Substitutions in a minibinder against a TetR domain protein

The target was a tetracycline repressor (TetR) C-terminal domain-containing protein from Streptomycetaceae. Its site comprised a helical surface, adjoining loops and an N-terminal strand.

Target sequence: MHRRMTAGPLPADPPGAWQQQLTAFCRTLRTELLRHRDGAKVYGGARFTGTGYAASLEGHLRVMTEAGFTLAQAPRVGGTAYAYTMGFVSEEQGVRPMRDERREGYDIEEWAARLAAHPLAAAAGPEVFTDYDQQVEEGLRMIVAGAEAVYGGPS

Starting binder, 91 residues: SNFYKEPLLTIPAILKLAPILKKMVDKNGLDKVYAAIILDKADNDKVKVLYSDSEKELKKMVKEFKKEKGESNVLIVNEIEFSKETLEYLQ

Computed backbone of the complex, before any changes:
Amino acid sequence: MHRRMTAGPLPADPPGAWQQQLTAFCRTLRTELLRHRDGAKVYGGARFTGTGYAASLEGHLRVMTEAGFTLAQAPRVGGTAYAYTMGFVSEEQGVRPMRDERREGYDIEEWAARLAAHPLAAAAGPEVFTDYDQQVEEGLRMIVAGAEAVYGGPS
Amino acid sequence: SNFYKEPLLTIPAILKLAPILKKMVDKNGLDKVYAAIILDKADNDKVKVLYSDSEKELKKMVKEFKKEKGESNVLIVNEIEFSKETLEYLQ
Repeated sequence: MHRRMTAGPLPADPPGAWQQQLTAFCRTLRTELLRHRDGAKVYGGARFTGTGYAASLEGHLRVMTEAGFTLAQAPRVGGTAYAYTMGFVSEEQGVRPMRDERREGYDIEEWAARLAAHPLAAAAGPEVFTDYDQQVEEGLRMIVAGAEAVYGGPS
Repeated sequence: SNFYKEPLLTIPAILKLAPILKKMVDKNGLDKVYAAIILDKADNDKVKVLYSDSEKELKKMVKEFKKEKGESNVLIVNEIEFSKETLEYLQ
């Protein structure tokens, strides 16, 4: 029943800039979801009913507002990265339910053959259905850069 | 507390708890189950999980746990509800 937690002290210093903290959180979220078949769907379906998250939310908002985001902007940046990661893992697990599996219908050669009349779509299979570690990191980089462009530089 | 660390504690507990709750739901024909994920500072910061088919009974169990351990020793990290539908994703 009880899950043993590593009994280490909390970090003495902040883990880094908001970009690194957000990216590290999402990377770890994906890692934990991938340990369980359909982890993204199960975790995403859990409804949080109490206020126990409030201290963590407050800390996140403090980091973001100290970095220059308004209180309106801060939860949108975090929320966007979180929603992206949950959706990404849900799609990833739809293609490969576990690390060493690939679901029927996602064979790269069959994909290309089915879409042969549309050469770019046919060639995109490897770009979409492989290299998930690289894909998620690139997506998170786009979100971080977008937050900086949209919120960090209004004229 | 650190925002990024507390969700990580919650995710493993939730995902390990989910198969247990599915068995409970299947055995007893339940529509919903409820859980509280707790950091027990009086027991070397161990993660404890309390769960029930009744939200009212769960709240009572949490209150009794806080009395037993001392309120300052108990951090409720998350309170969650699982529907039967969500648990049906498990195999």

All structures and outcomes below were predicted by a structural model and remain unverified by experiment. Each design was made from, and compared with, the best so far, termed the reference.

1. Ile11Lys replaced a residue in the binder's first helix that lay against target Leu29, Glu32 and Tyr43. Predicted affinity fell far below that of the reference, which was retained. No reliable bound arrangement emerged, suggesting that this largely nonpolar patch could not accommodate a buried charge.

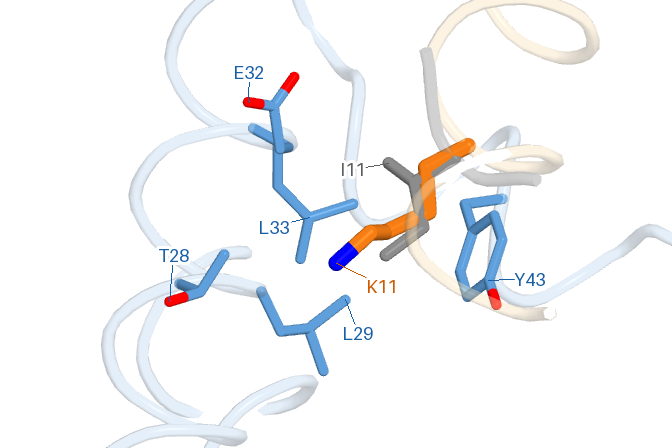
Ile11Lys near target Leu29, Glu32 and Tyr43, with the old side chain gray, the new one orange and target residues blue. Only one of the repeated predictions is pictured each time, with dashes for its possible hydrogen bonds; a bond that most other predictions lack is treated as absent in the text.

2. Ile14Met/Tyr51Glu/Glu79Lys/Tyr89Trp altered residues touching target Tyr43, Met1, Thr49 and Lys41, respectively. With these in place, modelled engagement was far worse, and the set was dropped. Binder Met14 and Trp89 made broader contacts, but Glu51 had no stable partner and Lys79 lost a hydrogen bond to target Thr49. Contacts with target Ser56 and Val42 also lapsed elsewhere in the binder. No single cause could be isolated.

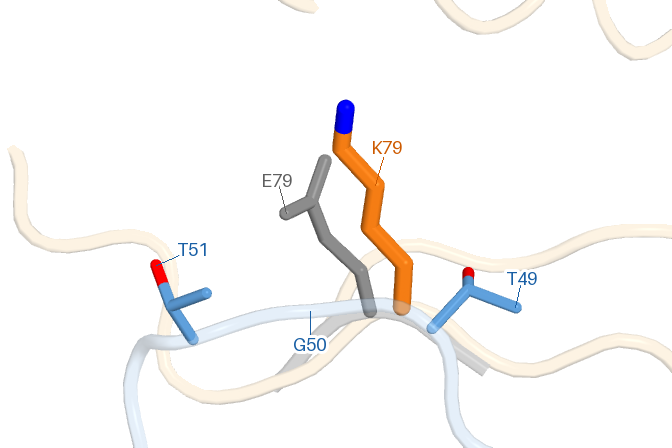
Glu79Lys with target Thr49, Gly50 and Thr51.

3. Phe3Pro changed a loop residue resting on target His60. Set against the reference, this variant was predicted to bind far more strongly and replaced it. The binder shifted, and its Pro3 met target Gly59, His60 and Val63 while forming a backbone hydrogen bond to Ser56. Proline restricts backbone motion and may have steadied the entry into the first helix.

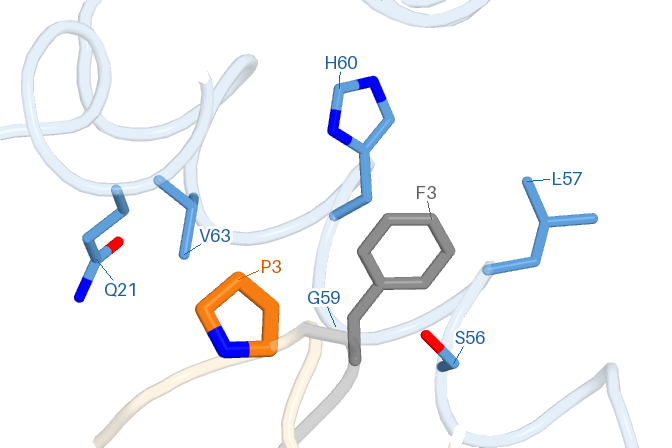
Phe3Pro with target Ser56, Gly59, His60 and Val63.

4. Leu75Lys affected a third-strand residue with no persistent target contact. It improved predicted binding and was carried forward. The lysine only grazed target Ala55, and binder Gln91 lost contact with target Arg37, so the contacts did not explain the gain.

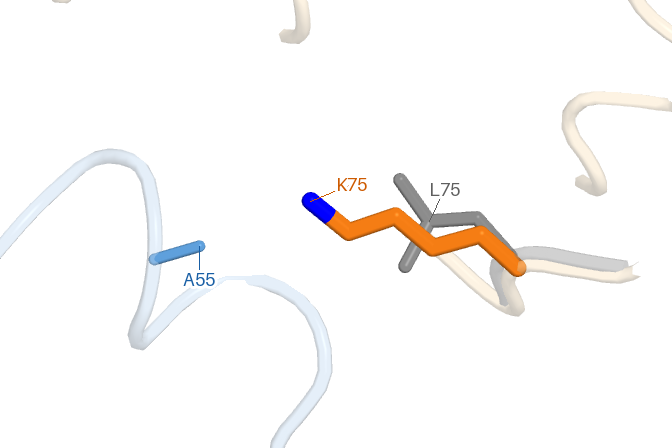
Leu75Lys with target Ala55.

5. Phe65Tyr added a hydroxyl to a second-helix ring lying against target Arg4. Computed affinity showed no real departure from the reference, which was kept. The tyrosine held no stable contact, and binder Pro3 lost its hydrogen bond to target Ser56, suggesting that neither interaction was decisive.

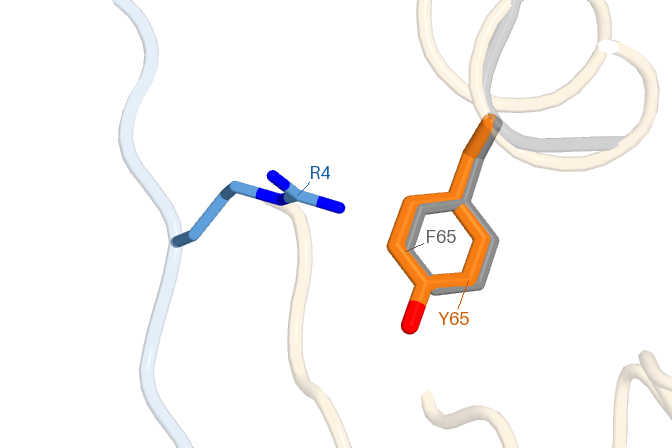
Phe65Tyr with target Arg4.

6. In Ile11Val/Pro12Ser/Phe82Ile/Leu90Val, the first two positions had together covered target Phe25, Leu29, Glu32 and Tyr43, and the latter two Val42 and Ala46. The target was engaged better in the model, and this design became the reference. Binder Val11 kept target Leu29 and Tyr43, Ser12 only brushed Glu32, Ile82 kept Ala46, and Val90 kept Val42. Binder Leu8 and Leu15 gained target Leu29 and Val42, respectively. Smaller side chains may have let neighbours settle closer, although no substitution could be credited alone.

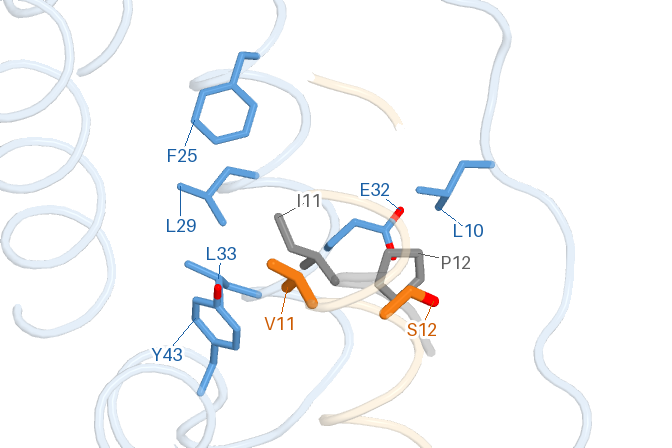
Ile11Val and Pro12Ser with target Phe25, Leu29, Glu32 and Tyr43.

7. Glu81Trp replaced a third-strand residue that touched target Thr49 and formed a salt bridge and a backbone hydrogen bond with Arg47. The variant was a roughly equivalent binder by prediction and was not adopted. Tryptophan preserved the backbone bond and packing with target Arg47, so the salt bridge appeared dispensable.

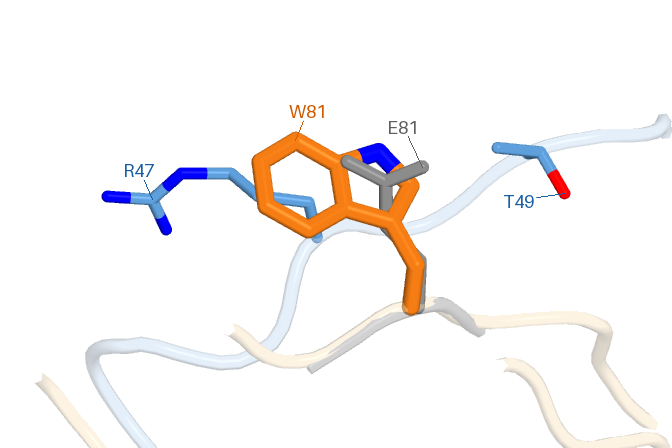
Glu81Trp with target Arg47 and Thr49.

8. Leu50Gln put a polar side chain at a second-strand position that skimmed target Arg3. It left predicted binding about the same, and the reference stood. Glutamine found no lasting partner, consistent with a position peripheral to the interface.

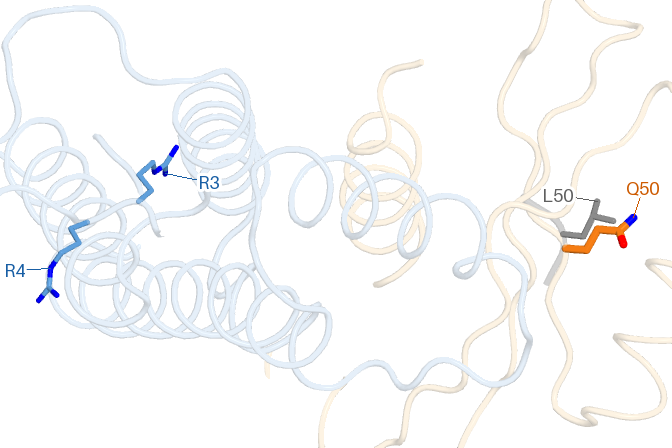
Leu50Gln with target Arg3 and Arg4.

9. Leu8Ile/Glu55Asn/Glu79Phe/Tyr89Gln spanned several binder elements. Leu8 had contacted target Phe25, Thr28 and Leu29; Glu55 had grazed Thr49; Glu79 had met Thr49 and Gly50; and Tyr89 had touched Asp38 and Lys41. Predicted affinity declined, and the set was discarded. Binder Ile8 added target Glu32, whereas Asn55 had no stable contact, Phe79 lost Gly50 and Gln89 lost Asp38. Reduced packing or isoleucine's lower helix propensity may have contributed, but the effects were not separated.

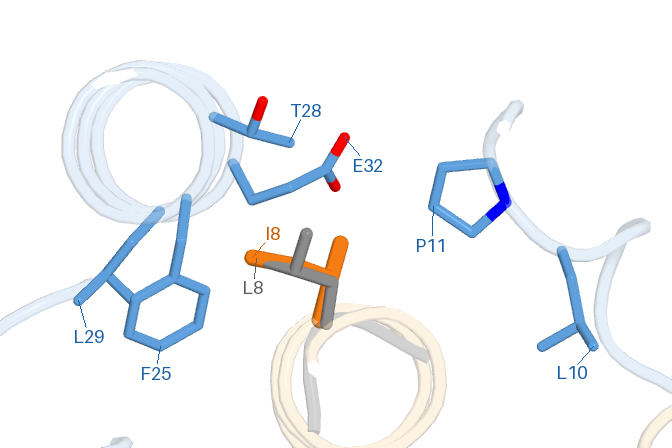
Leu8Ile with target Phe25, Thr28, Leu29 and Glu32.

10. Lys48Tyr changed a second-strand residue in marginal contact with target Met5. With it in place, modelled engagement roughly matched the reference, which was retained. The tyrosine lay against target Arg4 and Thr6, and binder Lys5 gained a salt bridge to target Asp13. These additions may have been too exposed to contribute much.

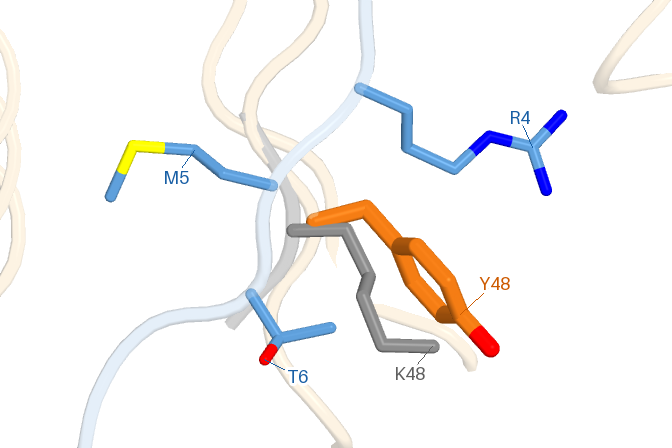
Lys48Tyr with target Arg4, Met5 and Thr6.

11. Leu15His replaced a first-helix residue nestled among target Leu33, His36, Gly39 and Val42. Against the reference, the variant was predicted to be a weaker binder and was set aside. Histidine kept these neighbours and added a hydrogen bond to the Gly39 backbone. That bond probably did not repay the cost of burying a polar ring in place of leucine.

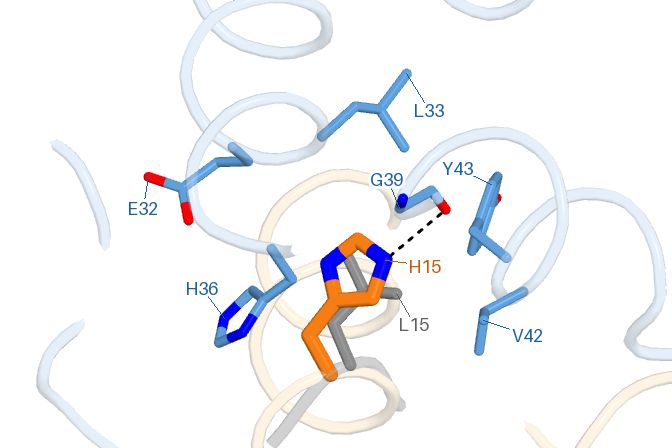
Leu15His with target Leu33, His36, Gly39 and Val42.

12. Ser52Gln lengthened a second-strand side chain that lacked a regular target partner. It left computed binding essentially unchanged and was not kept. Glutamine hydrogen-bonded to target Arg3, and binder Asn78 to the backbone of target Tyr53. Such bonds may merely have replaced bonds to water.

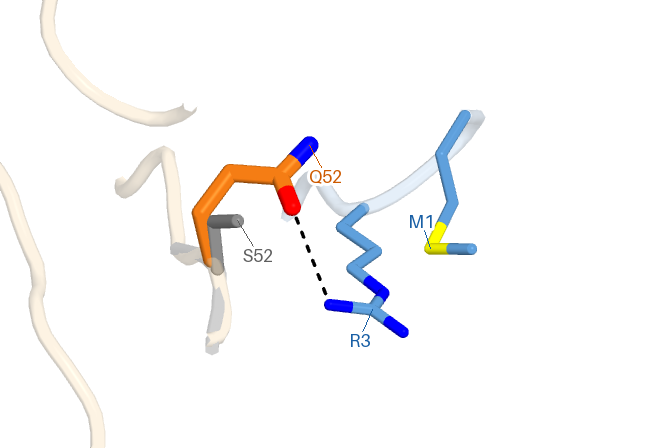
Ser52Gln with target Met1 and Arg3.

13. Lys16Glu reversed the charge of a first-helix residue resting on target Met5. Predicted affinity stayed near that of the reference, which remained in place. Glutamate made only glancing contacts with target Met5, Thr6, Ala7 and His36, suggesting little charge preference here.

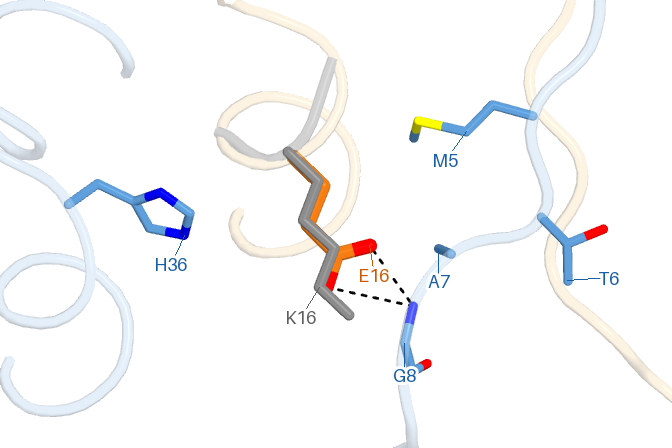
Lys16Glu with target Met5, Thr6, Ala7 and His36.

14. Ala13Thr enlarged a first-helix residue that lightly touched target Met5 and Ala7. The target was predicted to be engaged about as well as by the reference, and alanine was kept. Threonine made the same faint contacts, apparently fitting without adding useful packing.

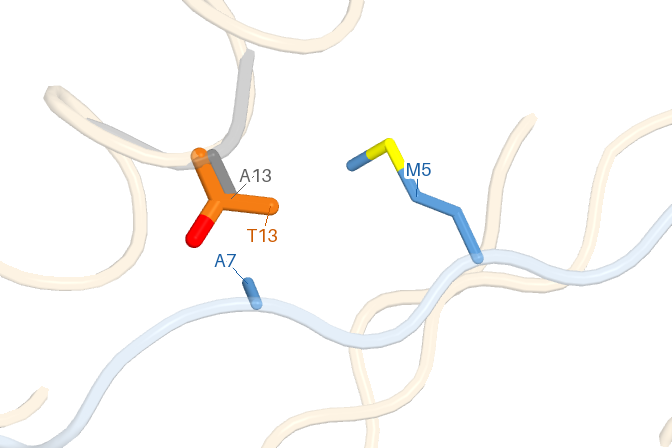
Ala13Thr with target Met5 and Ala7.

15. Gln91Arg changed the binder's C-terminal residue, which lay against target Arg37. The variant was an approximately equivalent binder in the model and was not carried forward. The new arginine scarcely reached Arg37, possibly through charge repulsion, and binder Glu79 lost contact with target Gly50, both at little apparent cost.

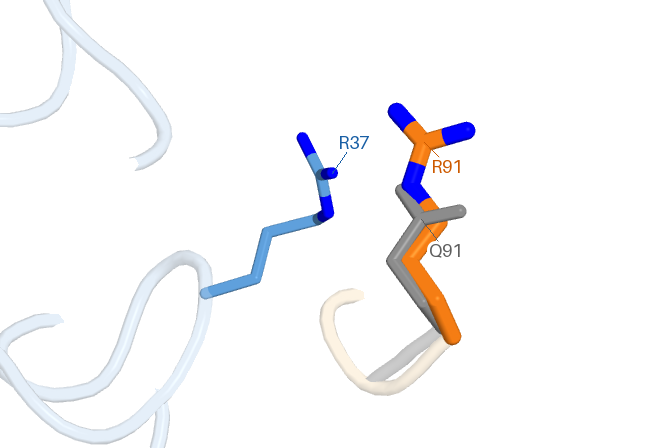
Gln91Arg with target Arg37.

16. Glu79Gln neutralized a third-strand residue that hydrogen-bonded to target Thr49 and touched Gly50. It had little effect on expected binding, and the reference was unchanged. Glutamine lost a hydrogen bond to Thr49 but preserved the backbone pairing and the Gly50 contact, suggesting that pairing mattered more than negative charge.

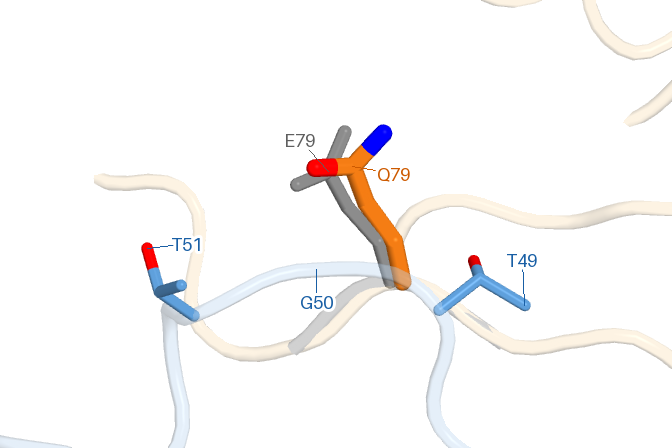
Glu79Gln with target Thr49, Gly50 and Thr51.

17. Asn2Asp/Pro3Phe/Val11Ile/Ile76Glu introduced two acids and restored two starting residues. Binder Asn2 had hydrogen-bonded to target Asp13; Pro3 had met Ser56, Gly59 and His60; Val11 had touched Leu29 and Tyr43; and Ile76 had brushed Gly52. Predicted affinity declined sharply, and the reference was retained. Binder Asp2 lost target Asp13, while the other substituted positions kept their partners and Phe3 added Val63. Binder Tyr4, Glu79 and Glu81 lost packing against target His60, Gly50 and Thr49, respectively. Repulsion between the aspartates and loss of proline's rigidity were plausible causes, though neither was isolated.

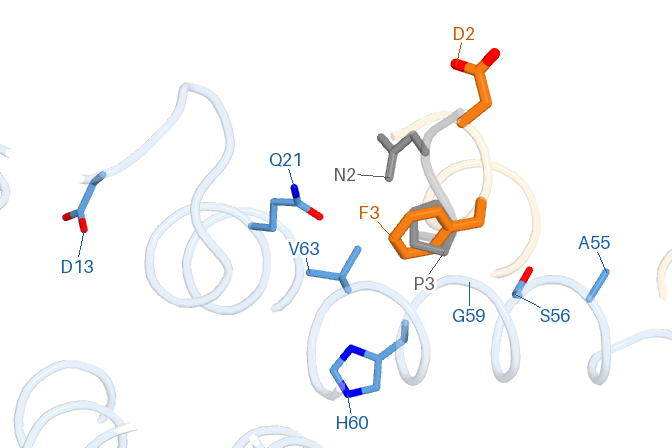
Pro3Phe and Asn2Asp with target Asp13, Ser56, Gly59, His60 and Val63.

The best overall was design 6, which carried Phe3Pro/Ile11Val/Pro12Ser/Leu75Lys/Phe82Ile/Leu90Val. It was predicted to bind far better than the starting binder, with a confidently modelled interface.

Final sequence: SNPYKEPLLTVSAILKLAPILKKMVDKNGLDKVYAAIILDKADNDKVKVLYSDSEKELKKMVKEFKKEKGESNVKIVNEIEISKETLEYVQ

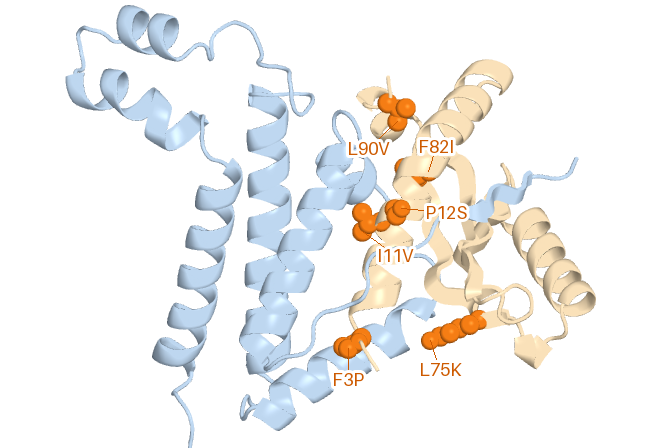
The final complex, with the target pale blue, the binder pale orange and side chains that differ from the start shown as orange spheres.

The predictions favored a nonpolar face on the binder's first helix, with Leu8, Val11, Ile14 and Leu15 covering target Phe25, Leu29, Leu33, Val42 and Tyr43. Ahead of this face, they favored proline over phenylalanine at binder position 3, flanked by Asn2 and Tyr4 hydrogen-bonding to target Asp13 and His60. Lysine was preferred to leucine at binder position 75 for reasons that remained unclear, and the smaller residues at 11, 12, 82 and 90 were favored as a group.

The binder's third strand paired with target Thr49 and Arg47 through the backbone at positions 79 and 81, where either negative charge could be removed individually. Its third helix added packing around target Lys41 and Val42. The predictions argued against lysine at binder position 11, histidine at 15 and, less certainly, an acid facing target Asp13. Extra contacts with the target's N-terminal strand brought no predicted gain, so the favored binder relied on well-fitted aliphatic packing, a constrained N-terminal loop and intact backbone pairing.